Mutating a nanobody against a methyltransferase domain protein

The target is a methyltransferase type 11 domain-containing protein from Gammaproteobacteria.

Target sequence: MSHTEQTERWTDTEAQWYADNYGDWPTTRMPLNAVEWHGDETVVDLGCGTGSSLRHLTTLCPSGRLIGIEPTPAMLAIARKQTDEAGLSDRIDYQAGAAEAIPVADRCVDTVLAFSTYHHWQDIDASLTEITRVLKPGGRLLLSEEPEILNMHGFTLAEIETRLNRAGMSIVGTQRLREAPAECDLIVAAWPA

Starting nanobody, numbered sequentially like the target rather than by an antibody scheme: QVQLVETGGGLVQPGGSLRLSCAASGFILGVLYIGWARQVPGKGLEWVSYIEFFGYTYYQDSVKGRFTISRDNAKSTVYLQMNSLKPEDTAVYYCATRYLDPSTNEVKLSWGQGTQVTVSS

Modelled complex:
């Protein structure tokens, strides 16, 4: 399946329902728990939704600079509100944006997160160009998707890995993560030192 | 429990058009995806097009540019406009939805009964 542009925007009611029922789904934290952290990384979360992944990451990366990028205004508003309610507003910075034009400077990010967002990208090659632009030498991408969603799109892990290689990244590892009833596939890719 | 009722199938010549409708009841919220799958004779079930919760639309490559999925929020109805139909599009078309049941915390998939589309000269 091929992605097209978002043709309908979320209402406040729809966004709030998602945040209440799906915002903290285990796939927001499972990839973070599966990798090592030094504790001071600069991290960009592409398609950060309600900010659940980044709030969890404050415990794994206590000295890090955490940046959430979200194209949907209603979700961004919820992310700011929930982060303020958690007392974490001084730890996490939220910006409007999309993967195809990341509002972050060149070579300043240690880790990019792309959780449940690859299938949304309007231009995969442009998004990968932006990801490799913002990564520091030796930085990494953590990309995860639910297997059923990839299957519905006709995407395979092998195809995603091929695109990452063509963008100049090396595949560090690929694994299936489960916390019933949730599961996701995680690809970790490194940008050259 | 979400219930789905399809209409709009039929016999059409190659190059023709049909519009499928799927009336959904029992939900406004909780839907993760809603769309269309088809059972092509002698082949497995395949996804054709769907609308994701965030409003993104997706199409199988073989139908992109010819088929258009749309949603009428007021009527809780999803449409598949099928143009430039080919014999290869002959199939039973099913409306389907994935949704989160908050009472059980289960992700469920519901199907309609299907509607036959036949493209033949």

Every structure and every gain or loss in binding described here is computed, not measured.

The first variant, Thr57Ile in CDR2, is expected to strengthen the complex with the target. The starting nanobody has no reliably placed binding mode, whereas this one docks with the backbone of Ile57 hydrogen-bonded to the backbone of the target's Glu5. Threonine has the same backbone groups, so the side chain's role is probably indirect. Isoleucine favors an extended conformation and may help this stretch line up with the target's N-terminal segment. Thr57Ile becomes the running best.

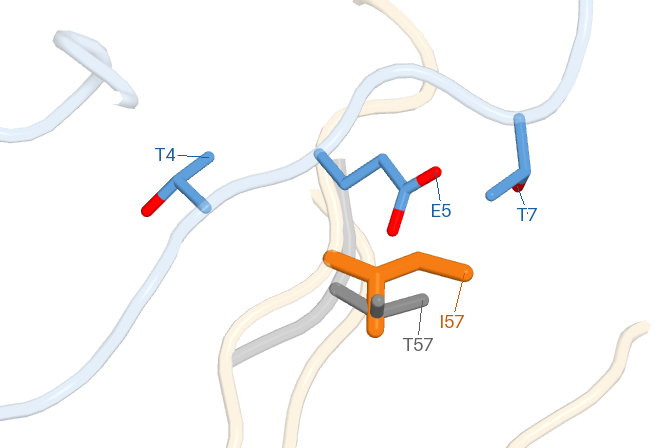
Thr57Ile near the target's Thr4, Glu5 and Thr7, with the old side chain in gray, the new one in orange and target residues in blue. Dashes in these pictures mark polar contacts in a single prediction; the text follows the consensus of the predictions, so the two can differ.

Predicted affinity for the target after Tyr56Ser, one position earlier in CDR2, is sharply reduced. In the running best, Tyr56 hydrogen-bonds to the target's Gln6 and lies against both Gln6 and His120. With serine, the nanobody can no longer be placed with any certainty. Serine keeps a hydroxyl but has neither the ring's surface nor its reach, so it probably cannot span these two parts of the target. Tyr56 stays.

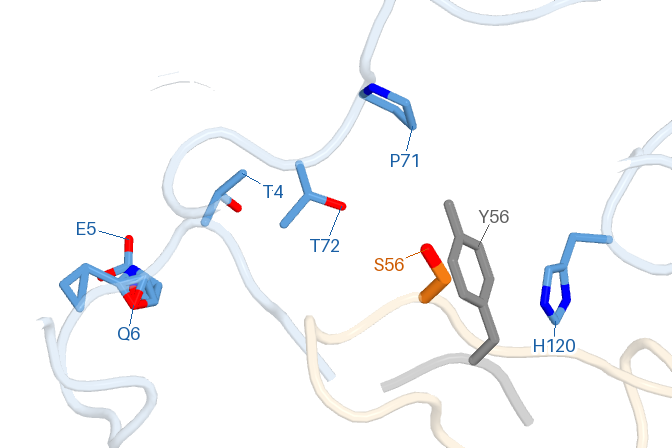
Tyr56Ser with the target's Glu5, Gln6, Thr72 and His120.

For the Tyr58Leu variant, also in CDR2, the modelled strength of binding shrinks drastically. Tyr58 rests against His153, a helical residue of the target, and the leucine version has no dependable docking position. Leucine is hydrophobic, but it is shorter, lacks a flat face and cannot hydrogen-bond through its side chain, any of which could make it a poorer neighbor for histidine. The mutation is dropped.

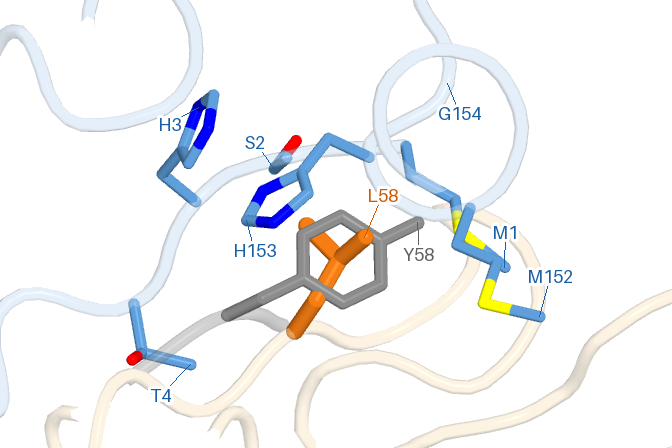
Tyr58Leu with the target's His3, Met152 and His153.

With Gly30Lys in CDR1, predicted binding goes down. Gly30 only grazes the target's Trp17 and Tyr22, yet putting lysine there leaves the complex poorly defined. Such light contacts do not explain the loss. A long, charged side chain may crowd this aromatic patch, or the loop may need glycine's backbone freedom. The running best keeps Gly30.

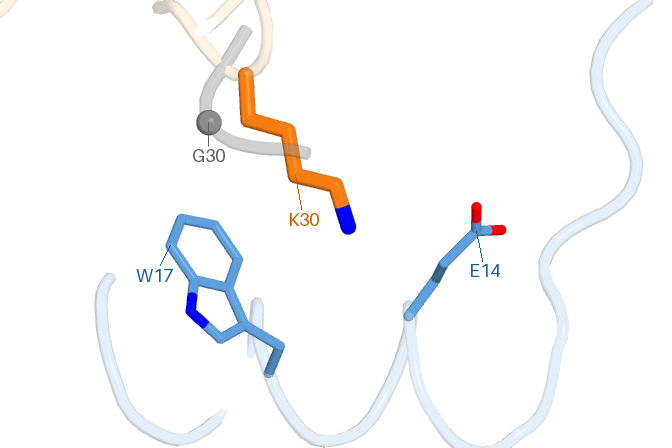
Gly30Lys beside the target's Glu14 and Trp17.

With Arg98Ile in CDR3, the binder is predicted to grip the target less well. Arg98 forms salt bridges with the target's Glu146 and Glu148 and also lies along Glu148. Isoleucine offers these acidic residues neither charge nor hydrogen bonds, which is the likely reason no convincing complex emerges. Arg98 is retained.

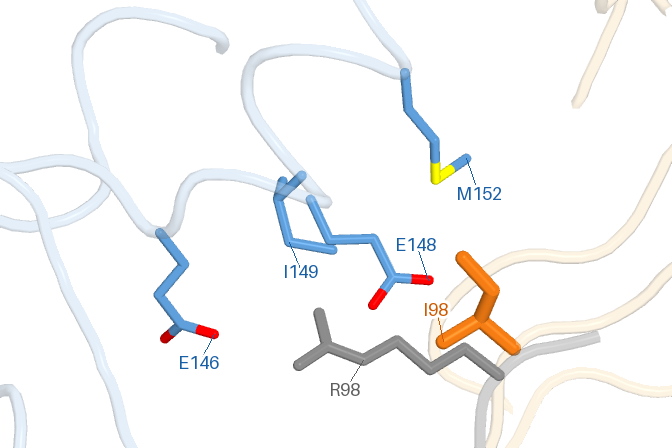
Arg98Ile with the target's Glu146, Glu148, Ile149 and Met152.

Variant Leu29Ser, in CDR1, comes out as strongly affinity-lowering in the prediction. Leu29 nestles against the target's Thr13, Glu14 and Trp17, and with serine the binding mode becomes uncertain. A small polar residue presumably cannot replace the hydrophobic cover that leucine gives the tryptophan and its neighbors. The running best still carries only Thr57Ile.

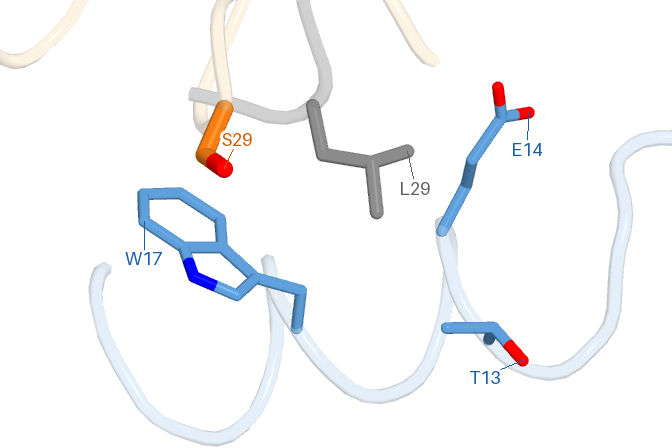
Leu29Ser against the target's Thr13, Glu14 and Trp17.

Gly55His, in CDR2, is expected to strengthen the complex greatly. Gly55 merely brushes the target's Gln6, Thr7, Glu8 and Trp10. Histidine reaches Arg9, Trp10 and Glu14, and hydrogen-bonds to Glu14 and to the backbone of Arg9. A ring that both fills space and makes polar bonds seems well suited to this mix of charged and aromatic neighbors.

The surrounding contacts adjust too. The binder's Phe53 trades the target's Glu14 for Tyr22, and Phe54 trades Met75 for Glu14. The binder's Tyr33 meets the target's Glu148, while Glu52 loses a hydrogen bond to the target's His120. Some of the gain may therefore come from reseating the loop. Gly55His joins Thr57Ile in the running best.

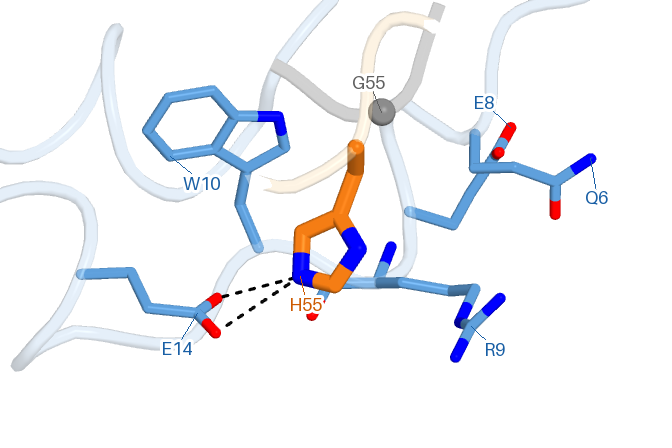
Gly55His among the target's Arg9, Trp10 and Glu14.

Predicted affinity after Val107Pro, in CDR3, is improved. Valine and proline both sit against the target's Trp25 and Pro181, so the list of partners does not explain the difference. Proline often stacks well on tryptophan, and it may also stiffen CDR3 in a useful shape. Elsewhere, the binder's framework residue Lys64 gains contact with the target's Ser2. Val107Pro is carried forward.

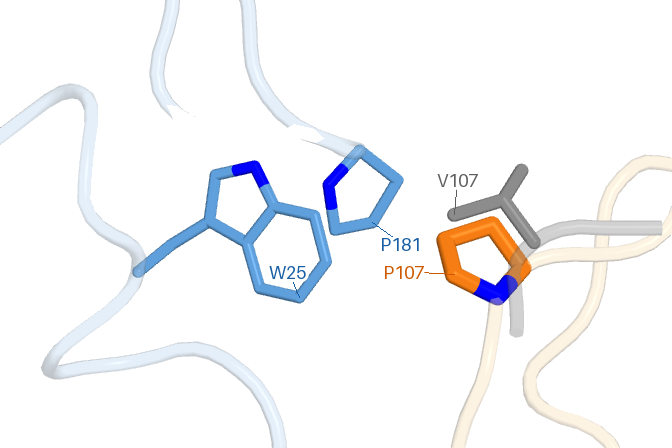
Val107Pro with the target's Trp25 and Pro181.

For the Glu52Tyr variant in CDR2, the computed strength of binding falls steeply. Glu52 hydrogen-bonds to the target's His119. Tyrosine touches His119, His120 and Ile149 but does not make that bond. The binder's Tyr33 picks up Ile149, while Tyr50 loses the target's Met1, Tyr58 loses His119, and Ile57 loses its backbone hydrogen bond, which in the running best is now to Thr4. The ring appears to give up a specific polar interaction and disturb its neighbors, and touching more residues does not compensate. Glu52 stays.

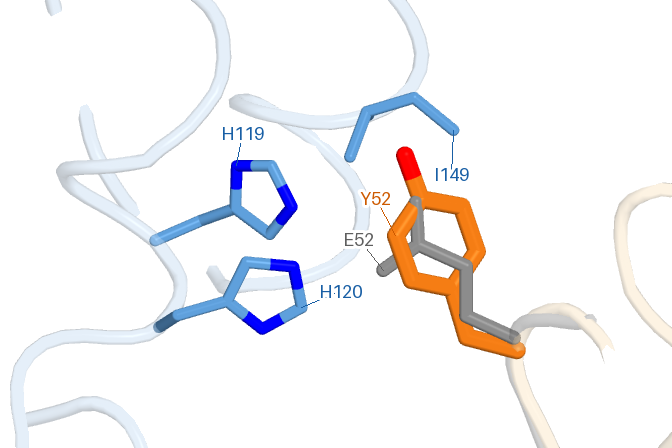
Glu52Tyr with the target's His119, His120 and Ile149.

When Tyr58Leu is tried on the current running best, predicted binding goes down by a wide margin. Tyr58 now lies among the target's His3, His119 and His153 and hydrogen-bonds to His120. With leucine, the nanobody again fails to dock convincingly. The gains made elsewhere do not rescue it, which suggests that tyrosine's fit in this histidine cluster anchors the interface. The mutation is dropped again.

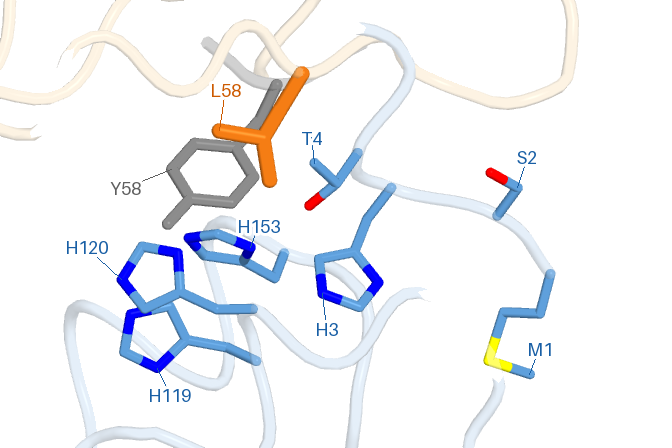
Tyr58Leu with the target's His3, His119, His120 and His153.

With Pro107Ile in CDR3, the modelled grip on the target loosens. Isoleucine meets the same Trp25 and Pro181, and the contact changes appear in CDR2 instead. The binder's His55 gains a hydrogen bond and contact with the target's Glu8 but stops resting against Arg9, and Tyr56 gains Thr4. The binder's Tyr50 loses Met1, and Ile57 loses its backbone bond to Thr4. Since proline outperforms both valine and isoleucine with the same partners, its ring shape or rigidity probably matters more than hydrophobic bulk. Pro107 is kept.

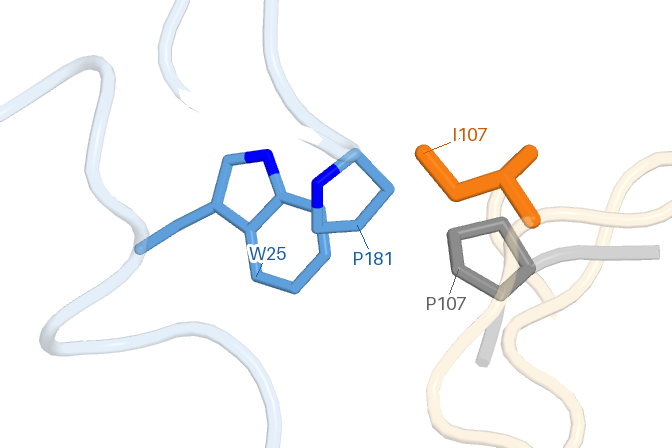
Pro107Ile with the target's Trp25 and Pro181.

Variant Tyr58Trp, in CDR2, is predicted to lower affinity substantially. Tryptophan touches and hydrogen-bonds to the target's His153, but gives up tyrosine's contacts with His3 and His119 and its bond to His120. The whole nanobody shifts. Its Glu52 gains a hydrogen bond to the target's His120 and its Leu100 reaches Trp17, but Tyr50, Phe53 and Phe54 lose Met1, Tyr22 and Trp17 respectively. Taken with the leucine results, this suggests that the site needs tyrosine's particular size and hydroxyl placement, and that being hydrophobic or aromatic is not enough. The running best is unchanged.

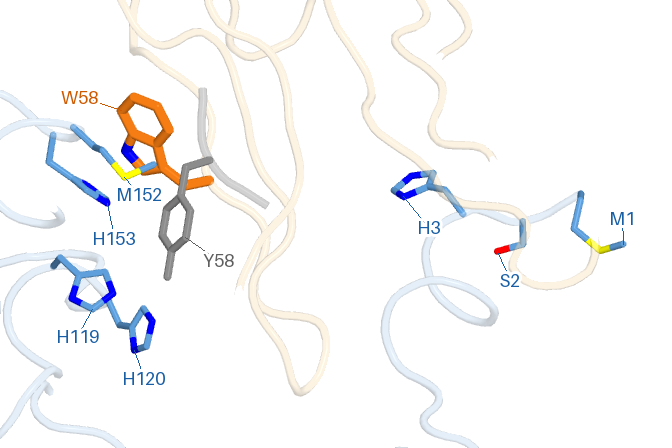
Tyr58Trp with the target's His3, His119, His120 and His153.

Tyr59Asn, in CDR2, is expected to weaken the complex severely. Tyr59 uses its backbone to hydrogen-bond with the target's Ser2, including a strand-like bond to that residue's backbone. Asparagine only skims Met1, Ser2 and Thr4, and the binder's Lys64 loses Ser2 as well. Asparagine is a poorer strand former than tyrosine, so it may let this segment slip out of alignment. Even bonds made by the backbone can depend on the side chain. Tyr59 stays.

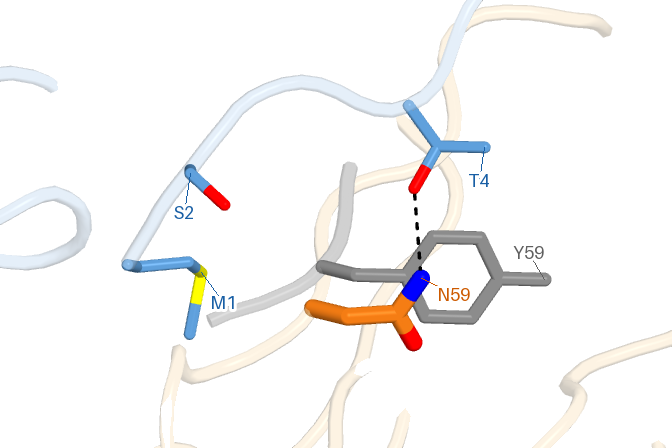
Tyr59Asn beside the target's Met1, Ser2 and Thr4.

Computed affinity after Leu32Arg, in CDR1, is improved. Leu32 contacts the target's Tyr22. Arginine keeps that contact, adds Ile149 and forms a salt bridge with Glu146, while the binder's Glu52 settles against the target's His119. Arginine's long aliphatic portion can probably do leucine's job while delivering a positive charge to the acidic patch beyond. Leu32Arg enters the running best.

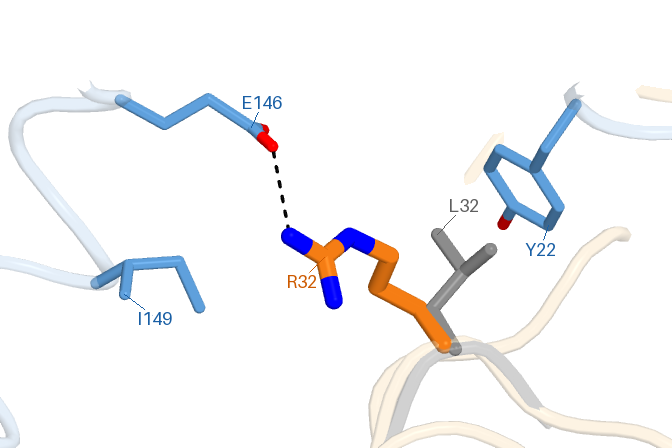
Leu32Arg with the target's Tyr22, Glu146 and Ile149.

For the Glu52Leu variant in CDR2, predicted binding weakens. Glu52 both touches and hydrogen-bonds to the target's His119, whereas leucine makes only glancing contact with His119, His120 and Ile149. The binder's Tyr33 gains Ile149, but Tyr58 loses His119 and Arg98 no longer lies along Glu148. Leucine and tyrosine both forfeit the His119 bond, which points to a need for a well-placed acceptor here. The mutation is not kept.

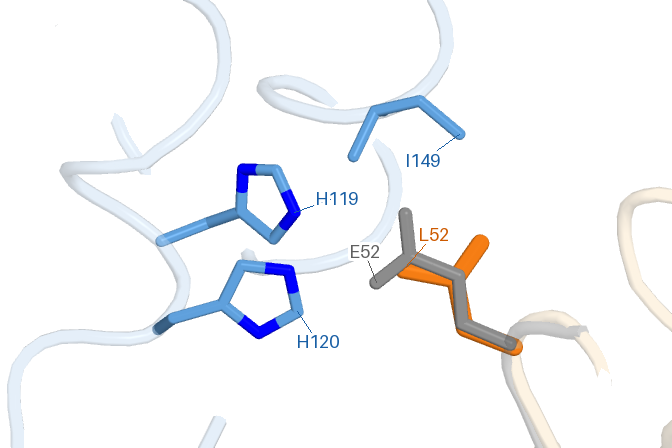
Glu52Leu with the target's His119, His120 and Ile149.

The overall best design combines Leu32Arg, Gly55His, Thr57Ile and Val107Pro. It is predicted to bind far better than the start, and its modelled interface is well defined.

Final sequence: QVQLVETGGGLVQPGGSLRLSCAASGFILGVRYIGWARQVPGKGLEWVSYIEFFHYIYYQDSVKGRFTISRDNAKSTVYLQMNSLKPEDTAVYYCATRYLDPSTNEPKLSWGQGTQVTVSS

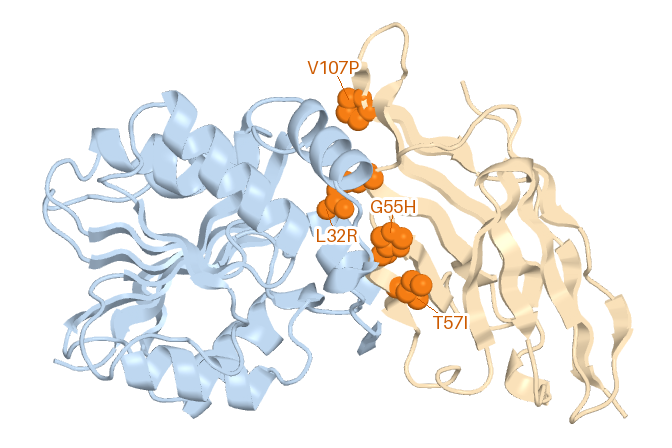
The final complex, with the target in pale blue, the binder in pale orange and the side chains that differ from the start as orange spheres.

The predictions favor a binder whose CDR2 carries much of the interface. Its Ile57 and Tyr59 pair through their backbones with the target's Thr4 and Ser2, so strand-forming residues suit these positions. The target's histidine cluster is best served by Tyr58, bonded to His120, and Glu52, bonded to His119. The binder's Tyr56 supplies a large ring against the target's Trp10 and His120, and His55 adds a polar ring beside Arg9 and Glu14. The binder's Phe53 and Phe54 cover the aromatic patch around Trp10 and Trp17, and Tyr33, Trp47 and Tyr50 surround the target's Met152, though none of these five was mutated.

Outside CDR2, the models prefer positive charge facing the target's acidic residues, with Arg32 at Glu146 and Arg98 at Glu148, and a proline at 107 against the target's Trp25 and Pro181. They disfavor replacing Glu52 or Arg98 with hydrophobic residues, swapping Tyr58 for leucine or tryptophan, putting small polar residues at 56 or 59, and trading Pro107 for a branched side chain. On the evidence of the early variants, serine at 29 and lysine at 30 are also best avoided.